The target is a 3-keto-disaccharide hydrolase domain-containing protein from Planctomycetota.

Target sequence: MPNARGQGRANSGVYIQSRYEVQVLDSFGLKGEFNEAASLYRFKAPDANLCFPPLVWQTYDIEFQAARFDGEKKKNCPATVIVWHNGVVVQNRVELANKTGGGAAESPISLPTKLQDHGNPVRFRNIWLIDRSGSAAAQSVAMQAKRSE

Starting binder: LKIDREYLKEFKNGDLILILFIKKFAVIIRIFPDGRKRIFVQHLGDDEDDEDRRIRRRLERLFREMGIDVEYDSRNGSFRLRDPFSFDDDRRRR

Computed backbone of the complex, before any changes:
Amino acid sequence: MPNARGQGRANSGVYIQSRYEVQVLDSFGLKGEFNEAASLYRFKAPDANLCFPPLVWQTYDIEFQAARFDGEKKKNCPATVIVWHNGVVVQNRVELANKTGGGAAESPISLPTKLQDHGNPVRFRNIWLIDRSGSAAAQSVAMQAKRSE
Amino acid sequence: LKIDREYLKEFKNGDLILILFIKKFAVIIRIFPDGRKRIFVQHLGDDEDDEDRRIRRRLERLFREMGIDVEYDSRNGSFRLRDPFSFDDDRRRR
Repeated sequence: MPNARGQGRANSGVYIQSRYEVQVLDSFGLKGEFNEAASLYRFKAPDANLCFPPLVWQTYDIEFQAARFDGEKKKNCPATVIVWHNGVVVQNRVELANKTGGGAAESPISLPTKLQDHGNPVRFRNIWLIDRSGSAAAQSVAMQAKRSE
Repeated sequence: LKIDREYLKEFKNGDLILILFIKKFAVIIRIFPDGRKRIFVQHLGDDEDDEDRRIRRRLERLFREMGIDVEYDSRNGSFRLRDPFSFDDDRRRR
């Protein structure tokens, strides 16, 4: 199946609370666009493209704060995210106005944080999730990823 | 130490990022406009061999002599709690 996709880049991502996707892509040598490594998918490009060459491990660290809702279930504070790529902050407490792409709708309910699997040649290791608030409203997420082929 | 490759990248705000590749290691240096530096070291392979361990020790010694305290997980492929937030200079004091 390697030639059926016709692509030179691995594609995967992390969906924070099933809503906000941080892209995990092989973007070596690229400019750092809306849909490249460490982007908030189609919402904001990373501040710099820190992607390493293919076939080596790369590190992502994420600090997330969920959107907050009032007693009438109206959003009164957006979600925020900090993303480090290979040890460098590339999303610096970015306010997320809404879900990204195919993410689930925003609501007061905490939803699971997920790794996206599309059968792409991407491997993950050293995956950590730390619930900072006891209610998953604040999370630290870390992983390492590499293009396996 | 011999640097195999180096890349210089710039943030839009003028911060500089120097990435040095030394064998199976990446040394990532973020340089702020006031001269402060943050350094991360990452092993790029699955496991450290004897050469990798020698290089890691030389890097740690070099940084220590420069007065830089770098926390590095030497168990290649295992995540240790680094304090990435203590290296995040965007969390400025008020």

All structures and binding effects here are computed rather than measured, and may be mistaken.

## Step 1

Q: Briefly, what do the binder mutations isoleucine 17 to phenylalanine and leucine 81 to alanine do to binding?

A: They are predicted to impair it, so the starting design remains the baseline, the best so far. Binder Ile17 rests against target Leu50, while Leu81 has no steady partner. The variant cannot be placed reliably; perhaps a ring crowds the space beside Leu50.

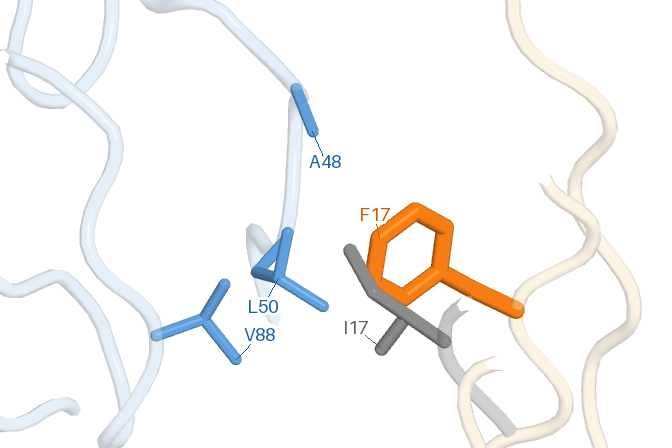
Isoleucine 17 to phenylalanine near target Ala48, Leu50 and Val88, with the old side chain gray, the new orange and target residues blue. In every panel, a dashed line is a polar contact in that particular model; the discussion ignores those that don't recur across predictions.

## Step 2

Q: Would isoleucine 17 to tyrosine, phenylalanine 40 to asparagine and arginine 82 to asparagine compromise or tighten the binder's hold?

A: They compromise the predicted hold. The binder shifts: its position 17 trades target Leu50 for Val88, and position 40 leaves target Gly87. New contacts, including a hydrogen bond from binder Asn82 to the target's Val89 backbone, apparently cannot compensate.

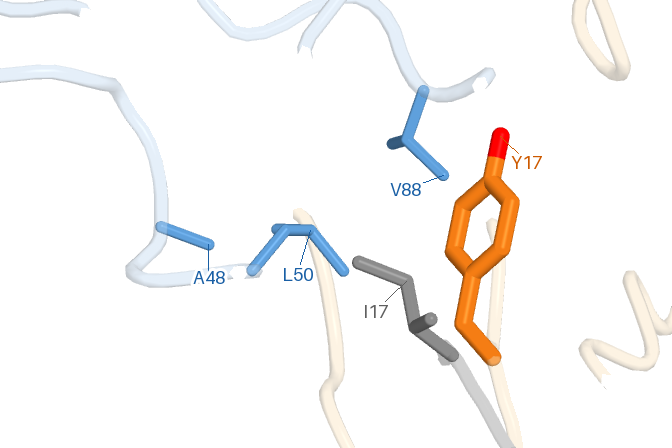
Isoleucine 17 to tyrosine near target Ala48, Leu50 and Val88.

## Step 3

Q: What happens to affinity with tyrosine 7 to aspartate, alanine 26 to glutamate and aspartate 46 to proline?

A: Predicted affinity falls sharply, leaving no dependable pose. Binder Tyr7 and Ala26 normally meet target Phe28 and Phe52, respectively, where charges are probably unwelcome. Proline also cannot reproduce binder Asp46's hydrogen bond to target Trp57 or salt bridge to Lys146.

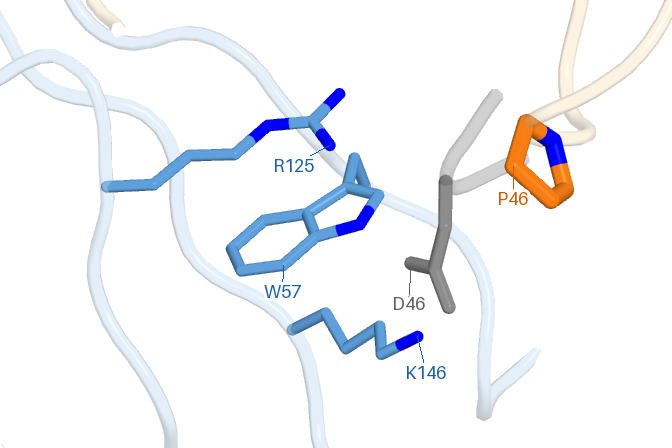
Aspartate 46 to proline, overlaid on the earlier pose, near target Trp57, Arg125 and Lys146.

## Step 4

Q: Evaluate the effect on affinity of alanine 26 to proline, serine 78 to alanine and proline 84 to leucine.

A: Computed affinity decreases, and the binder's placement becomes uncertain. Of these binder residues, only Ala26 has a steady partner, target Phe52. Proline lacks a backbone amide hydrogen and may disturb the strand there.

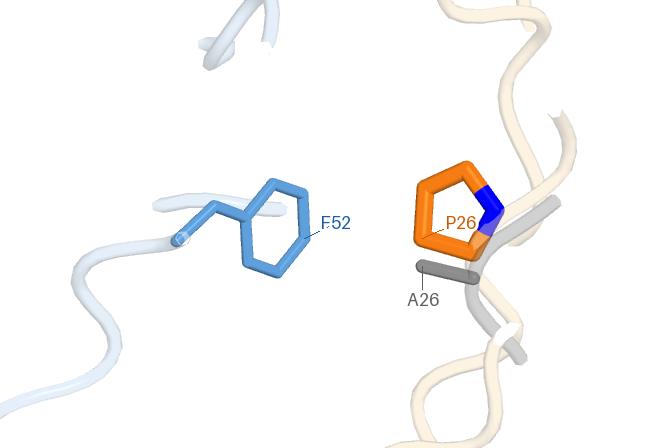
Alanine 26 to proline beside target Phe52.

## Step 5

Q: Should I expect aspartate 46 to alanine, phenylalanine 79 to tyrosine and arginine 82 to leucine to leave binding intact, or change it?

A: Expect a change for the worse, with no clear pose. Binder positions 79 and 82 lack steady contacts, so suspicion falls on losing Asp46's polar links to target Trp57 and Lys146.

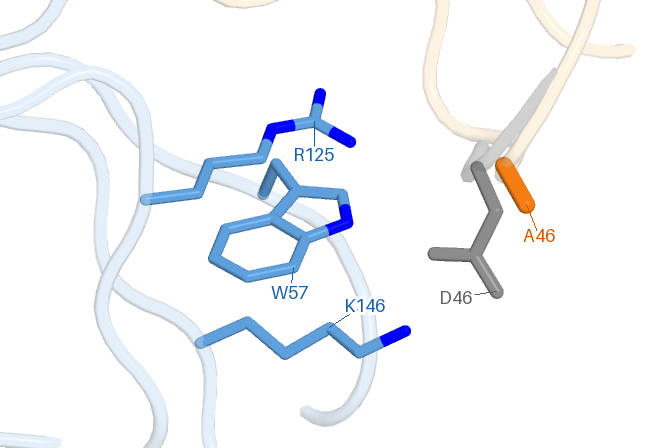
Aspartate 46 to alanine, overlaid on the earlier pose, near target Trp57, Arg125 and Lys146.

## Step 6

Q: With phenylalanine 11 to glutamine, isoleucine 17 to phenylalanine and asparagine 76 to aspartate, does the variant bind less or more avidly than the baseline?

A: Less avidly, by prediction, and its pose is unresolved. Binder Phe11 lies against target Asp47, Ala48, Val88 and Val89, a largely nonpolar patch that glutamine may suit poorly. Binder Asn76 only grazes target Arg125. The ring at binder position 17 again accompanies a setback, though not in isolation.

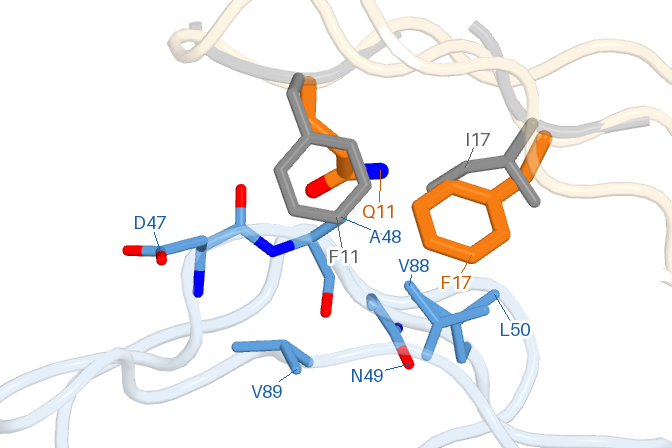
Phenylalanine 11 to glutamine and isoleucine 17 to phenylalanine, overlaid on the earlier pose, near target Ala48, Leu50 and Val88.

## Step 7

Q: Briefly, what do alanine 26 to leucine, aspartate 46 to asparagine and phenylalanine 85 to glutamate do to binding?

A: They greatly impair predicted binding, and no trustworthy pose emerges. Leucine may be too bulky against target Phe52, and asparagine lacks the charge to pair with target Lys146. Binder Phe85 brushes target Glu63, which could repel a glutamate.

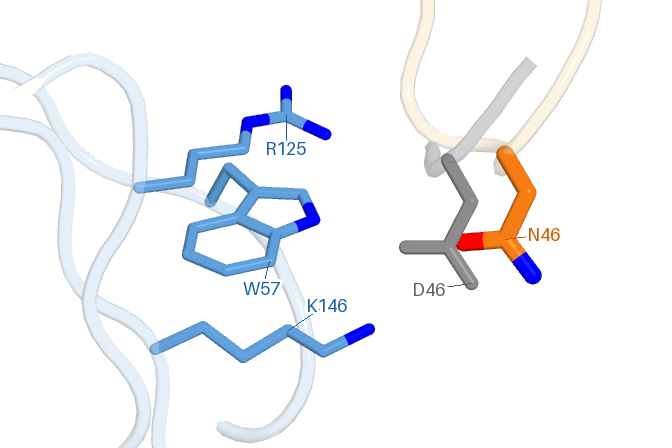
Aspartate 46 to asparagine, overlaid on the earlier pose, near target Trp57, Arg125 and Lys146.

## Step 8

Q: Would glutamine 42 to phenylalanine, phenylalanine 85 to isoleucine and aspartate 90 to tryptophan compromise or tighten the hold?

A: They severely compromise the modelled hold, leaving the pose in doubt. Binder Gln42 hydrogen-bonds to target Thr59 and the Trp57 backbone, which a phenyl ring cannot do. That seems the likeliest cause, since the other positions make little or no contact.

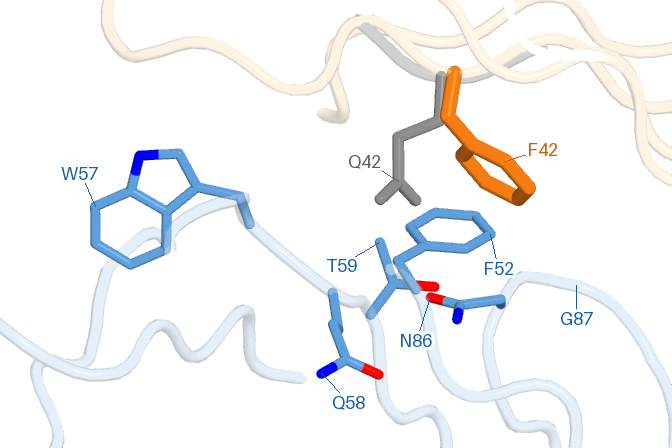
Glutamine 42 to phenylalanine near target Phe52, Trp57, Thr59 and Asn86.

## Step 9

Q: What happens to affinity when isoleucine 28 to threonine is introduced?

A: Predicted affinity rises, and this becomes the baseline. Binder Ile28 presses on target Phe52, whereas threonine only skims Phe52, Asn86 and Val88. Binder Ile19 and Gln42 now reach Phe52, although Gln42 loses its bond to the target's Trp57 backbone. The smaller side chain may let its neighbours settle around the ring.

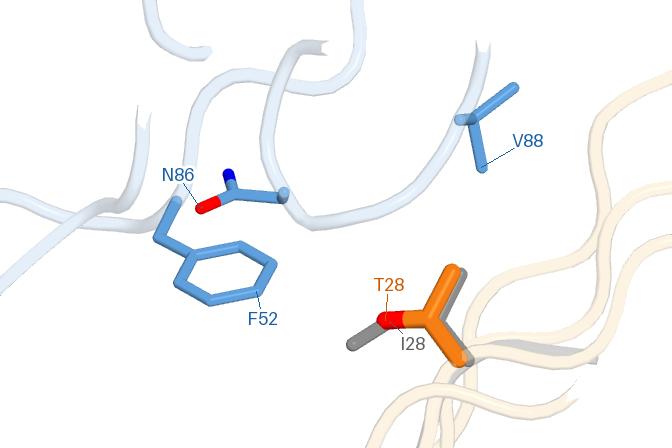
Isoleucine 28 to threonine near target Phe52, Asn86 and Val88.

## Step 10

Q: Evaluate the effect on affinity of arginine 30 to methionine, asparagine 76 to tyrosine and phenylalanine 85 to lysine.

A: Computed affinity decreases steeply. In a shifted pose, binder Met30 meets target Val88 and Tyr76's backbone bonds to target Gln144. However, binder positions 11, 17 and 85 lose target Asp47, Leu50 and Asp61, respectively, which probably outweighs those gains.

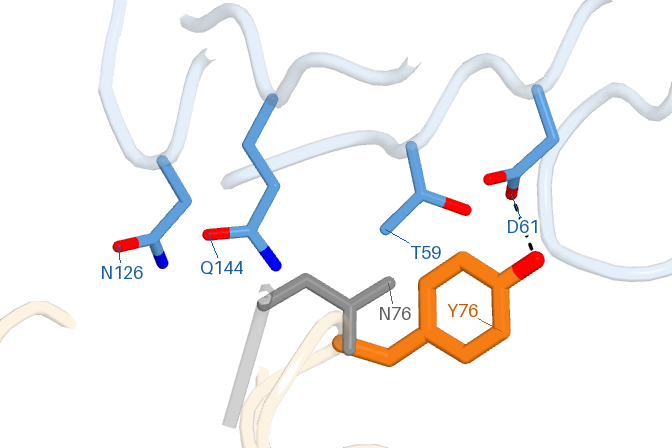
Asparagine 76 to tyrosine near target Thr59, Asp61, Asn126 and Gln144.

## Step 11

Q: Should I expect tyrosine 7 to asparagine, isoleucine 19 to asparagine and arginine 80 to alanine to leave binding intact, or change it?

A: Expect much weaker binding, without a reliable pose. Binder Tyr7 and Ile19 cover target Phe28 and Phe52, while Arg80 has no steady partner. Small, polar asparagines probably shield those rings poorly.

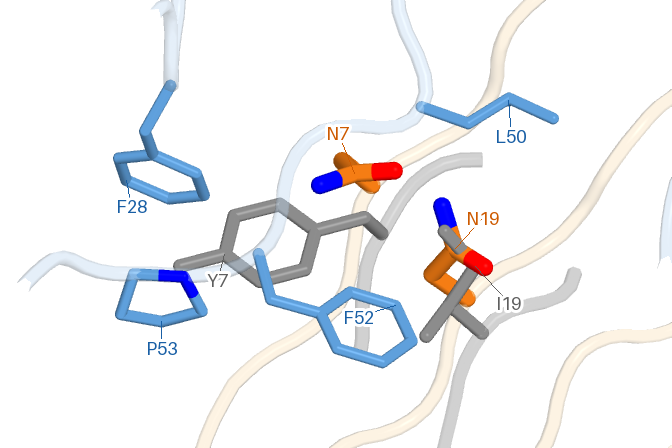
Isoleucine 19 to asparagine and tyrosine 7 to asparagine near target Phe28, Leu50, Phe52 and Pro53.

## Step 12

Q: With phenylalanine 11 to methionine, glycine 77 to threonine and aspartate 83 to asparagine, is binding less or more avid?

A: More avid, as modelled, and all three mutations join the baseline. The binder shifts. Its flexible, nonpolar Met11 keeps target Ala48 and Val88, while its Lys12 takes over target Asp47, adding a backbone-to-backbone hydrogen bond. Binder Asn83 gains target Trp128 and Ile130; Thr77 has no steady contact. No single mutation can be credited.

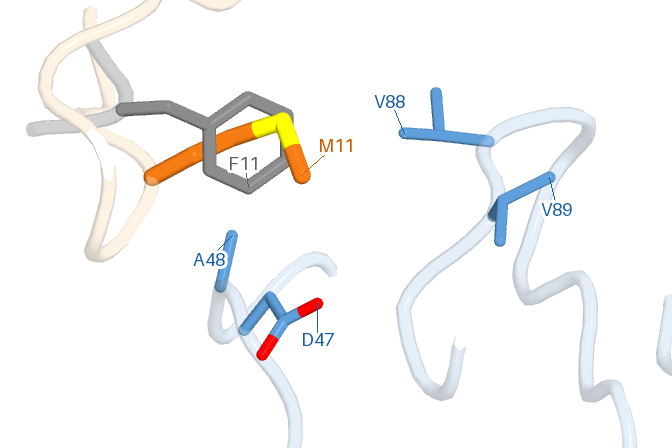
Phenylalanine 11 to methionine near target Asp47, Ala48, Val88 and Val89.

## Step 13

Q: Briefly, what do leucine 81 to proline and serine 86 to aspartate do to binding?

A: They improve predicted binding, and both are kept. Neither new loop residue steadily touches the target. Binder Arg75 gains target Gln144, but hydrogen bonds to target Thr59 and Asn126 disappear. The contacts do not explain the improvement.

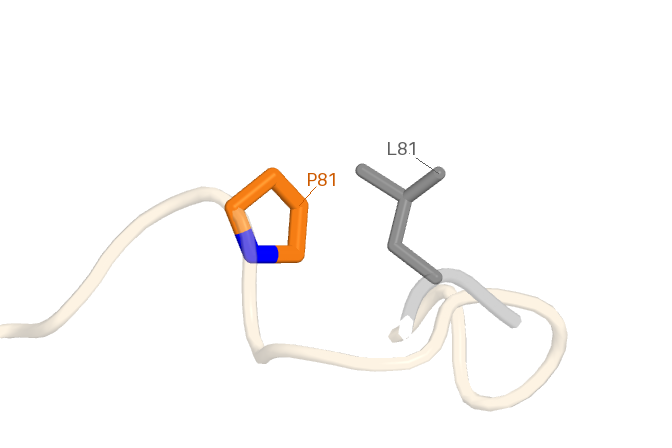
Leucine 81 to proline, with the old binder overlaid on the new pose and no target residue near enough to draw.

## Step 14

Q: Would arginine 5 to tyrosine compromise or tighten the hold?

A: It compromises the predicted hold. Binder Arg5 lightly touches target Pro53, while tyrosine finds no steady partner. The pose shifts, and binder Arg75 regains its backbone bond to target Asn126. These changes offer no clear cause.

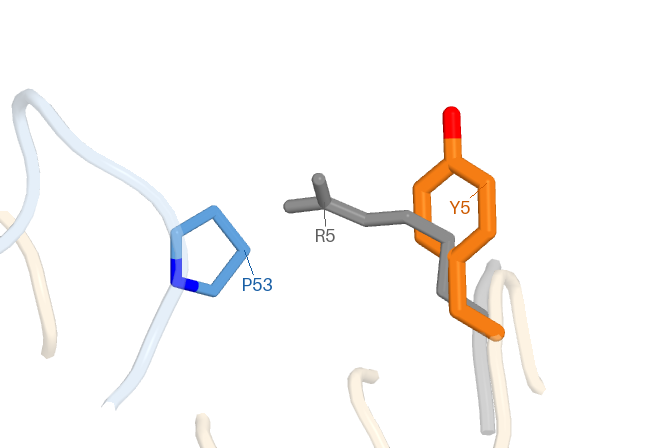
Arginine 5 to tyrosine near target Pro53.

## Step 15

Q: What happens to affinity with threonine 28 to lysine, threonine 77 to valine and arginine 80 to asparagine?

A: Predicted affinity falls sharply, and the binder cannot be placed with confidence. Only Thr28 among these binder residues borders target Phe52; the others lack steady contacts. A long, charged lysine may crowd that spot, consistent with the benefit of shrinking isoleucine there.

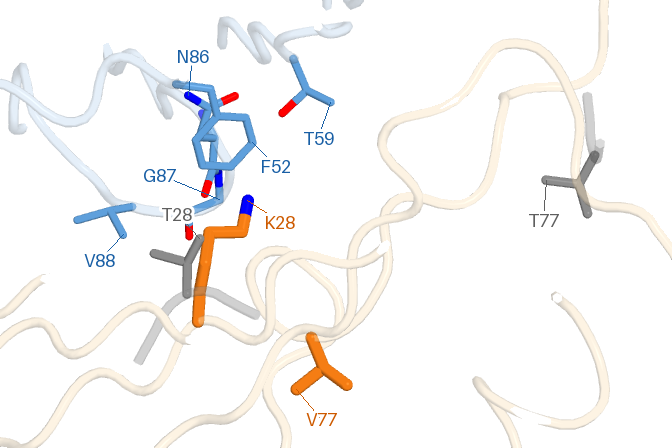
Threonine 28 to lysine and threonine 77 to valine, with target Phe52, Thr59, Asn86 and Val88.

## Step 16

Q: Evaluate the effect of lysine 9 to phenylalanine on affinity.

A: Computed affinity decreases greatly. Either side chain touches target Leu50, but binder Lys12 loses its packing and backbone bond with target Asp47. That loss may outweigh new contacts with target Thr59 and Asp61, and Lys12's release from the like-charged target Lys44.

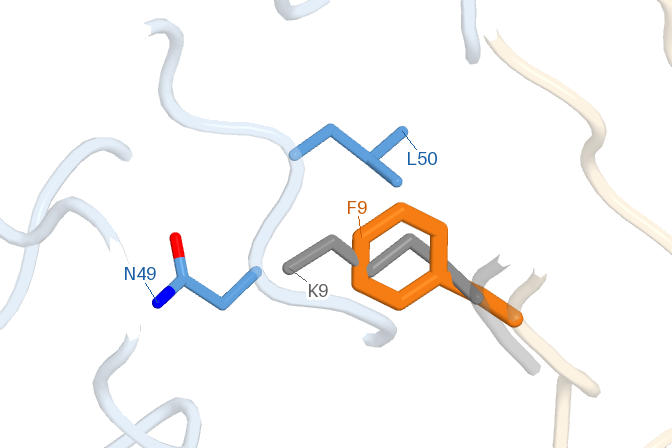
Lysine 9 to phenylalanine near target Asn49 and Leu50.

## Step 17

Q: Should I expect histidine 43 to phenylalanine, glutamate 60 to phenylalanine and glutamate 71 to arginine to leave binding intact, or change it?

A: Expect a change for the better; all three are kept. Binder Arg71 forms a new salt bridge with target Asp61, and binder Asp46 forms one with target Arg125, though hydrogen bonds to Trp57 and Arg125 are lost. Binder Phe43 only grazes Arg125, and Phe60 has no steady contact. Charge pairing plausibly helps, but no mutation is tested alone.

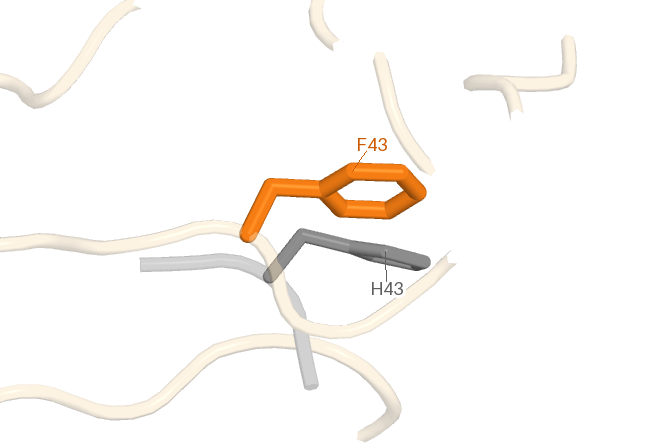
Histidine 43 to phenylalanine, with no target residue near enough to draw.

## What the target wants

The best design overall comes from step 17 and is predicted to bind far better than the start. It combines the mutations of steps 9, 12, 13 and 17.

Final binder: LKIDREYLKEMKNGDLILILFIKKFAVTIRIFPDGRKRIFVQFLGDDEDDEDRRIRRRLFRLFREMGIDVRYDSRNTSFRPRNPFDFDDDRRRR

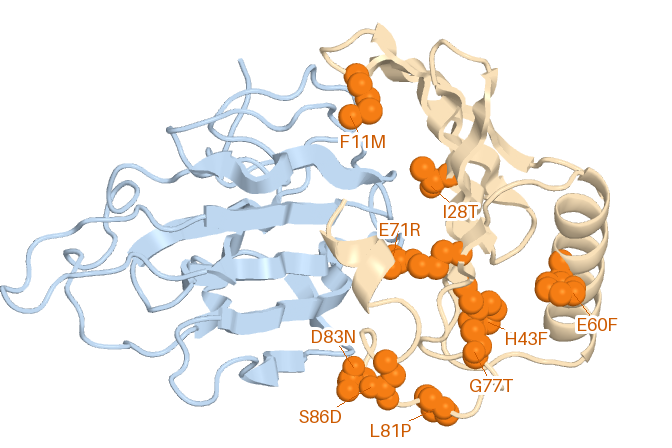
The final complex, with the target pale blue, the binder pale orange and side chains differing from the start as orange spheres.

The predictions favor a nonpolar strand face, with binder Tyr7, Ile17, Ile19, Phe21 and Ala26 covering target Phe28, Leu50, Phe52 and Pro53. They favor small residues at binder positions 26 and 28, and a nonpolar one such as methionine at 11, against target Ala48 and Val88.

Around this core, they favor polar partners: binder Gln42 bonding to target Thr59 and Asn86, and the binder's Lys12 backbone pairing with target Asp47. In the final model, binder Arg71, Arg75 and Arg92 surround target Asp61, while binder Asp46 and Asp89 meet target Arg125 and Arg132. Binder residues 83 to 85 cover target Trp128 and Ile130.

The predictions disfavor phenylalanine at binder position 9 and tyrosine at 5. Less certainly, because the mutations come in groups, they also argue against rings at 17 or 42, small polar residues at 7 or 19, bulk or proline at 26, lysine at 28, charge at 85 and removing the acid at 46.